User: Which surface does this nanobody cover on its target, a Ribosomal protein/NADH dehydrogenase domain-containing protein from Saccharomycetales?

Target: MSKYVLPKAVKEIRFHLSQVAEASTPLRNFLVSSYPTLHKNNPALPILIREAQSAKPTVFVRFEKGVEVKKDLNGLDKSQIEGELKNLLGI

Starting nanobody: QWQLVESGGGLVQAGGSLRLSCTASGFTISDYYMGWYRQTAGNEREWVAFIISDRLPLYADSVKGRFTISRDNAKNTVYLQMNSLKPEDTAVYYCAARGDDSGDLSWGQGTPVTVSS

Predicted structure:
């Protein structure tokens, strides 16, 4: 299990995925395995998980002063998703 | 006004099962991250489970494989099925609703669970 100690500048993480589409399965599996650590180590940080039938797997990270970055996760496997998320979070 | 009402707690022997219920009024549970926390005397509340959707339940490592969170949207009710209970699961269990704002949780009054050895 990866340690997720986030910089103070990170104010929100938001995931979009489909509850039905197979393209979202790697992100769903990532969340099942990694959400406990993310939440345990950052209990006040909003981690929003939005599902919609047509949603493509996507992560958004919001920083101070409303700065937000987005990464399309389509086609990535679980370990690639973890790597991209860590890159966005600066960890 | 928002209300969350827990029920189903009680005394059970180790290895046993309980099902907790949480009925919401004043809001629709499917619009929120519904979940359960628990608290032992002298400690902070510990996260137990959230249900994002029927296909995305999330569990703390300490309960994974033993507890199951589910919901019935028609009854506006969230459940926690607790199997293979251990004395370490003894706590007051709180239903929680988390909106999309940071860190804010609405709480029920709690339902006590005691697991005897």
């Amino acid at each position: 299990m990866s340690k997720y100690v986030l910089p103070k500048a990170v104010k929100e993480i938001r995931f979009h995925l489909s509850q039905v589409a197979e393209a979202s399965t790697p992100l769903r599996n990532f969340l099942v395995s990694s959400y406990p650590t993310l939440h345990k180590n950052n209990p006040a940080l909003p981690i929003l998980i939005r599902e919609a039938q047509s949603a493509k797997p996507t992560v958004f990270v919001r920083f101070e002063k409303g700065v937000e970055v987005k990464k399309d996760l389509n086609g990535l496997d679980k370990s690639q998703i973890e790597g991209e998320l860590k890159n966005l979070l600066g960890i | 006004q928002w209300q969350l009402v827990e029920s189903g707690g009680g005394l059970v022997q180790a290895g046993g099962s309980l099902r907790l219920s949480c009925t919401a009024s004043g809001f629709t549970i499917s619009d929120y991250y519904m979940g359960w926390y628990r608290q032992t005397a002298g400690n902070e509340r510990e996260w137990v489970a959230f249900i994002i959707s029927d296909r995305l339940p999330l569990y703390a490592d300490s309960v994974k494989g033993r507890f199951t969170i589910s919901r019935d949207n028609a009854k506006n009710t969230v459940y926690l099925q607790m199997n293979s209970l251990k004395p370490e699961d003894t706590a007051v269990y709180y239903c929680a609703a988390r909106g999309d704002d940071s860190g804010d949780l609405s709480w029920g009054q709690g339902t006590p669970v005691t697991v005897s050895s």

Model: It covers a helical face bearing target V32, Y35, P36 and H39, and a neighbouring strand bearing L48, I49 and E51. All structures and binding outcomes here are computed predictions, not measurements. Numbering runs sequentially along each chain, without an antibody scheme.

User: What does Y to H at position 33, in the binder's CDR1, do?

Model: It ranks far worse than the start, which remains the incumbent. Binder Y33 lies against target L48 and I49 and hydrogen-bonds to the I49 backbone. The histidine variant has no reliable pose to explain the loss.

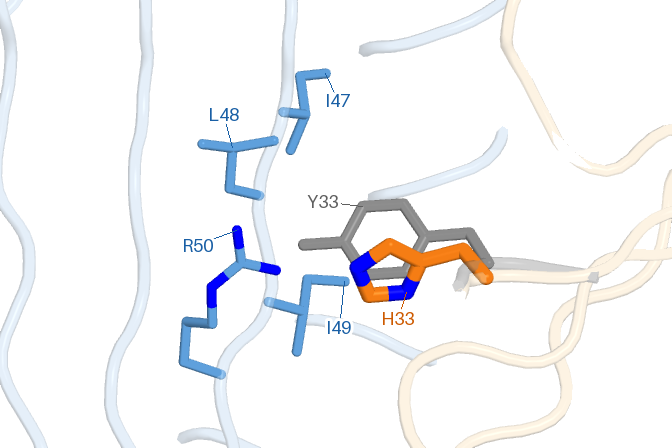
Y to H at position 33, overlaid on the earlier pose, with the old side chain gray, the new one orange and target I47 to R50 blue. In every panel, a dashed line is a polar contact in that particular model; the text counts only contacts that most of the models share.

User: And S to E at position 53, in CDR2?

Model: A large predicted loss. Binder S53 hydrogen-bonds to target E51. The variant cannot be placed confidently, but glutamate plausibly crowds this spot and repels E51.

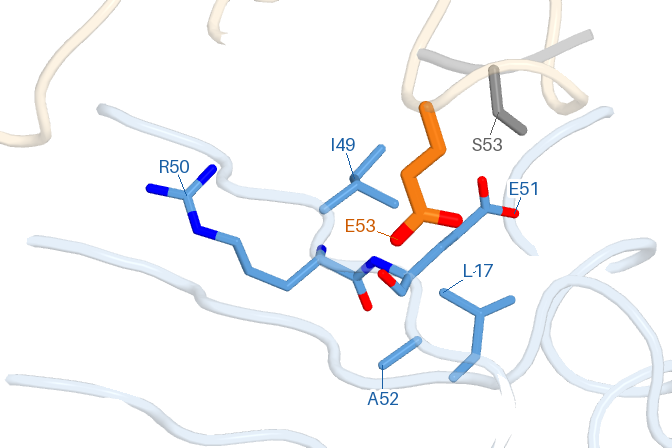
S to E at position 53, overlaid on the earlier pose near target E51.

User: How about I to M at position 52 with L to W at position 58?

Model: The pair ranks far worse. In CDR2, I52 rests on target I49, and L58 on target V32 and Y35. Tryptophan may be too bulky, but no dependable pose emerges and neither mutation is isolated.

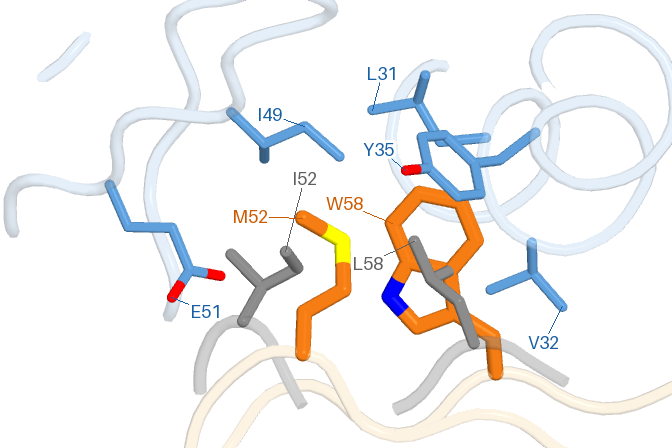
I to M at position 52 and L to W at position 58, near target V32, Y35 and I49.

User: R to V at position 98, in CDR3?

Model: It is predicted to be damaging. Binder R98 only grazes target Y35, H39, L45 and I47, and the variant's placement is uncertain, so contacts explain little.

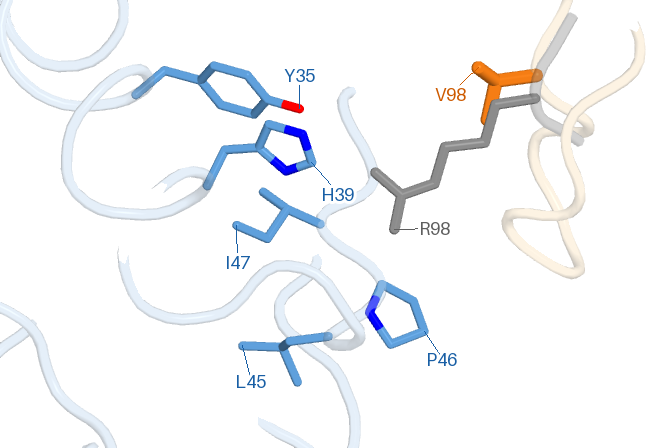
R to V at position 98, near target Y35, H39 and I47.

User: What about P to I at position 57 with D to S at position 100?

Model: This ranks better and becomes the incumbent. In CDR2, I57 brushes target V32, where proline had no stable contact. In CDR3, S100 touches target L48 and R50 as lightly as aspartate did, but neighbouring D101 gains a salt bridge to R50. That bridge may explain the gain, though neither mutation can be credited alone.

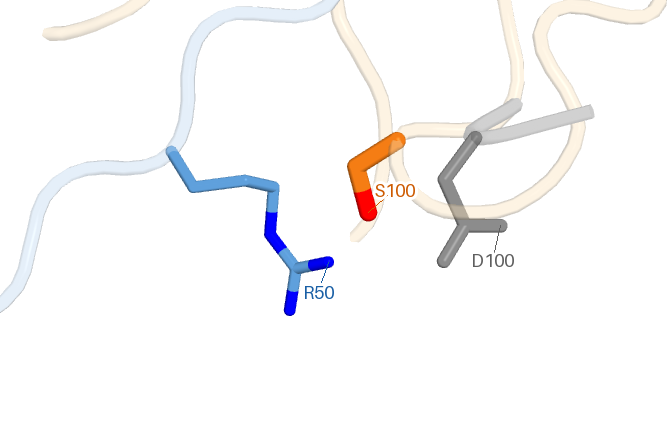
D to S at position 100 near target R50, with the old binder overlaid on the new pose.

User: Y to L at position 33 with D to A at position 101?

Model: A predicted loss. Binder L33 gives up tyrosine's packing and backbone hydrogen bond with target I49, while A101 loses the R50 bridge and merely skims L48. Elsewhere, binder I52 gains contact with target E51, and binder R55 stops packing against target Q19. Either lost polar interaction could matter.

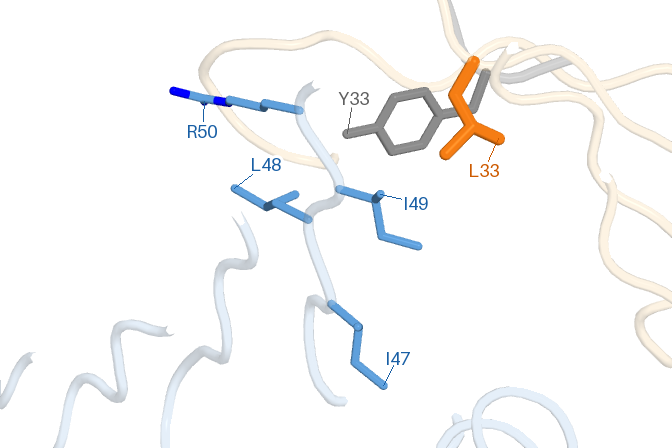
Y to L at position 33, near target I47 to R50.

User: And Y to V at position 33 alone?

Model: It ranks far worse, with no trustworthy pose. Valine is short and nonpolar, so it probably cannot replace tyrosine's hold on target I49.

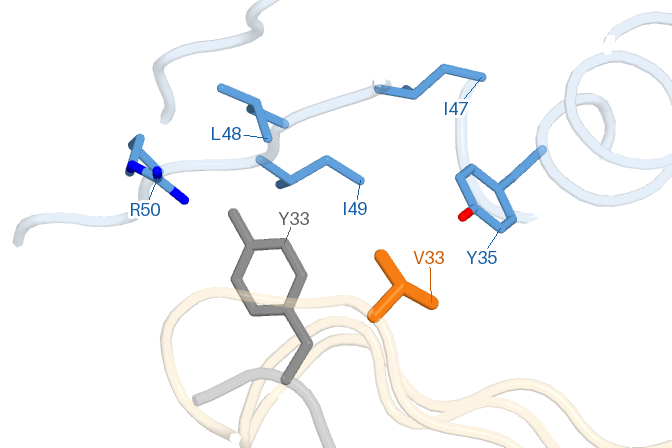
Y to V at position 33, near target Y35 and I47 to R50.

User: What happens with S to K at position 53?

Model: Another large predicted loss, and the pose is unresolved. Lysine could in principle pair with target E51, yet both charges fare badly here. That suggests the site needs serine's small size or its particular hydrogen bond.

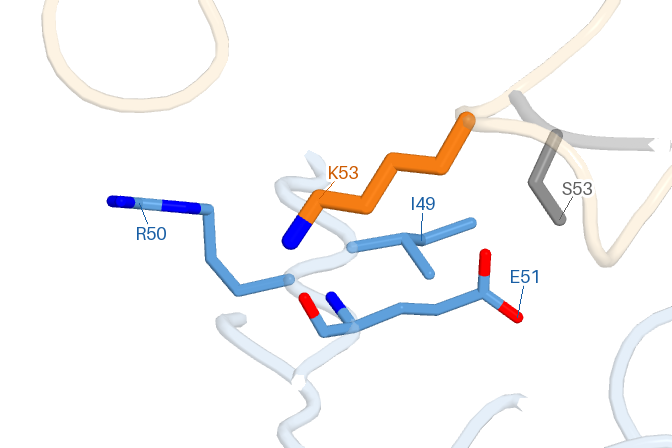
S to K at position 53, overlaid on the earlier pose near target I49 to E51.

User: How does Y to H at position 33 fare on the current incumbent?

Model: Here it is predicted to be advantageous, and it is carried forward. Binder H33, also a polar ring, keeps the packing and backbone hydrogen bond with target I49. Binder L56 gains contact with target R28, while binder R55 loses its packing against target Q19. The same mutation ranks far worse in the first step, so its effect appears to depend on the changes at positions 57 and 100.

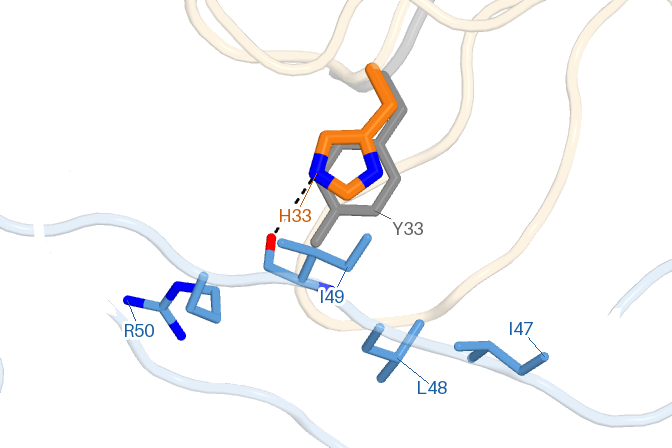
Y to H at position 33, near target I47 to R50.

User: G to A at position 103, in CDR3?

Model: A predicted gain, giving a new incumbent. Glycine only grazes target L48, whereas alanine settles against target P46. The added methyl likely supplies a small hydrophobic contact and may steady the loop.

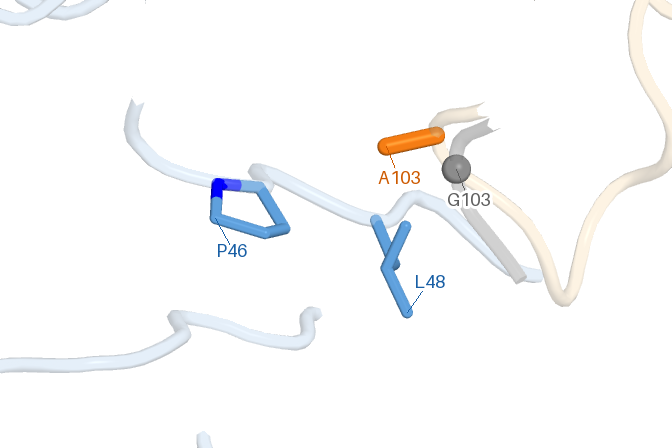
G to A at position 103, near target P46 and L48.

User: F to I at position 50 with R to K at position 98?

Model: The pair is predicted to be tolerated, ranking about level, and is not kept. In CDR2, I50 loses phenylalanine's contact with target Y35, while I52 gains one with target E51. Binder K98 stays peripheral, brushing target I47 and L48 instead of Y35 and I47. The ring seems dispensable, unless the changes offset each other.

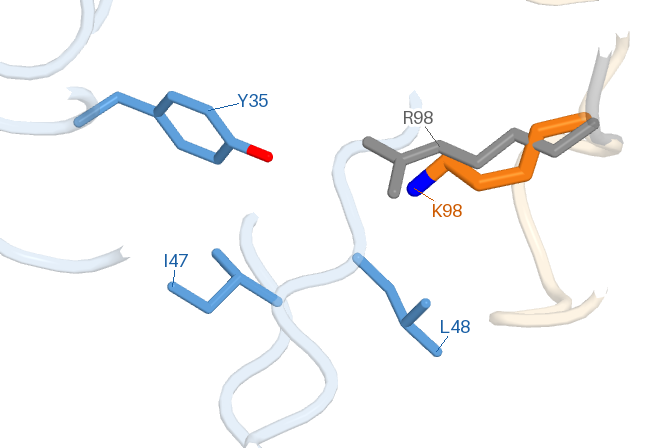
R to K at position 98, near target Y35, I47 and L48.

User: What of I to F at position 57 with D to L at position 101?

Model: This step ranks far worse. Binder F57, like isoleucine, just skims target V32. Binder L101 still lies against target R50 but cannot form the salt bridge. Binder R55 also loses a hydrogen bond to the target V20 backbone and its contact with the like-charged R28. The missing bridge is a plausible cause, though not an isolated one.

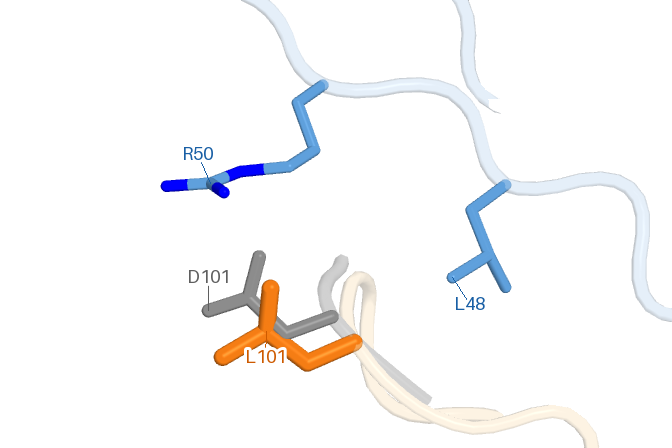
D to L at position 101, near target L48 and R50.

User: L to T at position 105?

Model: The ranking is essentially unchanged, and the incumbent stays. Neither side chain at this CDR3 position makes lasting contact with the target, which probably explains the indifference.

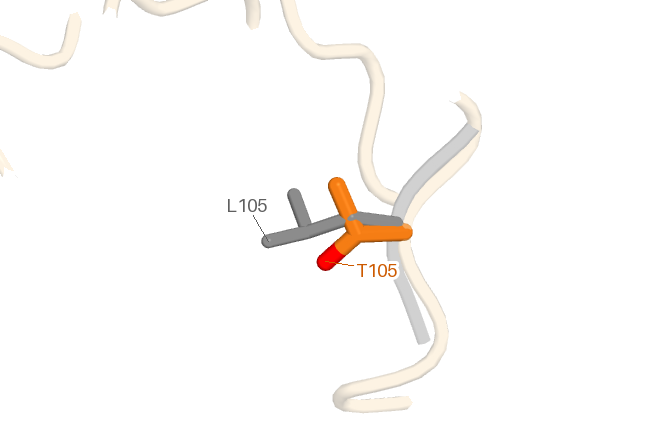
L to T at position 105, with no target residue close enough to draw.

User: And R to I at position 98?

Model: It is predicted to be severely damaging. Arginine's faint contacts with target Y35 and I47 do not explain this, and the variant has no reliable pose. With valine also damaging and lysine tolerated in a pair, a long, positive side chain may be what matters.

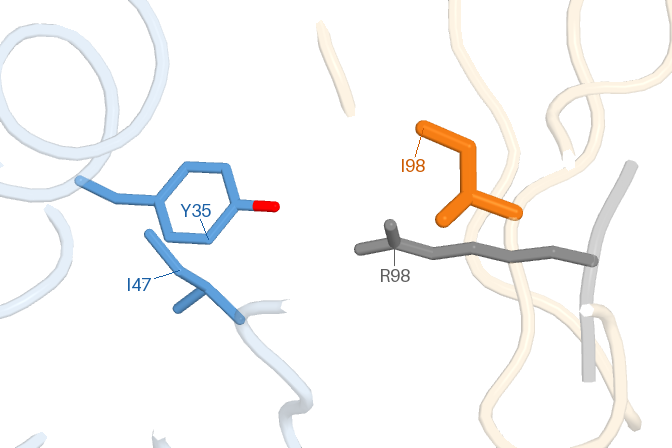
R to I at position 98, near target Y35 and I47.

User: L to Y at position 58?

Model: A large predicted loss. Binder L58 nestles against target V32 and Y35, whereas the tyrosine variant finds no convincing placement. This hydrophobic patch may lack room for an aromatic ring, which also fits the earlier pair containing tryptophan.

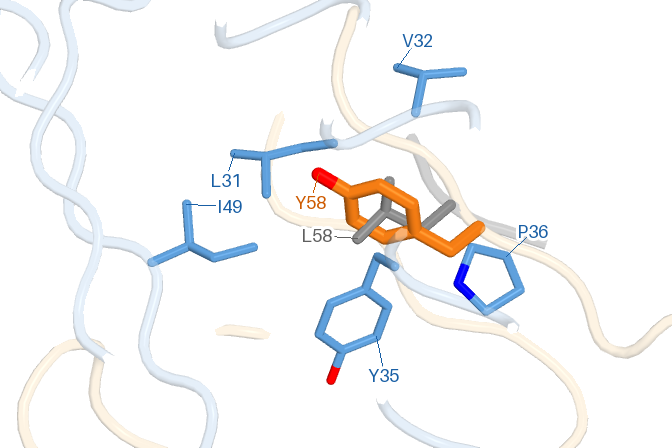
L to Y at position 58, near target L31, V32 and Y35.

User: L to I at position 56 with Y to F at position 59?

Model: These CDR2 mutations rank far worse. Binder L56 lies against target R28 and L31, while I56 keeps R28 but trades L31 for L17 and E51. Position 59 grazes target P36 either way, and binder R55 loses its bond to the target V20 backbone. Isoleucine's branching may shift the loop, but the missing hydroxyl could also contribute.

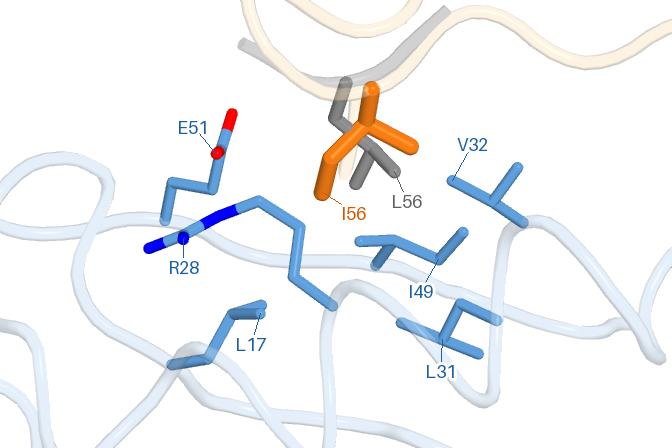
L to I at position 56, near target L17, R28, L31 and E51.

User: Which design is best overall, and what does this target want?

Model: The best ranks far better than the start, with a moderately confident predicted interface. It carries Y to H at position 33, P to I at position 57, D to S at position 100 and G to A at position 103.

Its sequence: QWQLVESGGGLVQAGGSLRLSCTASGFTISDYHMGWYRQTAGNEREWVAFIISDRLILYADSVKGRFTISRDNAKNTVYLQMNSLKPEDTAVYYCAARGSDSADLSWGQGTPVTVSS

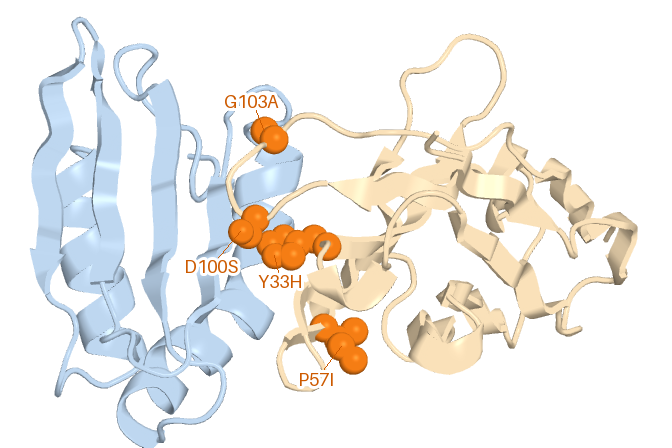
The final complex, with the target pale blue, the binder pale orange and the changed side chains as orange spheres.

Along the target's strand, the predictions favor a polar ring at binder position 33 against I49, a small serine at 53 bonding to E51, aspartate at 101 bridging to R50, and alanine at 103 against nearby P46. Binder I52 also covers target I49.

On the helical face, they favor leucines at binder positions 56 and 58, against target R28, L31, V32 and Y35. Framework W47 covers target Y35, P36 and H39, and binder R55 reaches target V20 and E22, though neither binder residue is tested by mutation.

The predictions argue against long charged residues at binder position 53, aromatics at 58, valine or isoleucine at 98, and probably aliphatic residues at 33 or losing the charge at 101. They also favor retesting a mutation once its background changes, as histidine at 33 shows.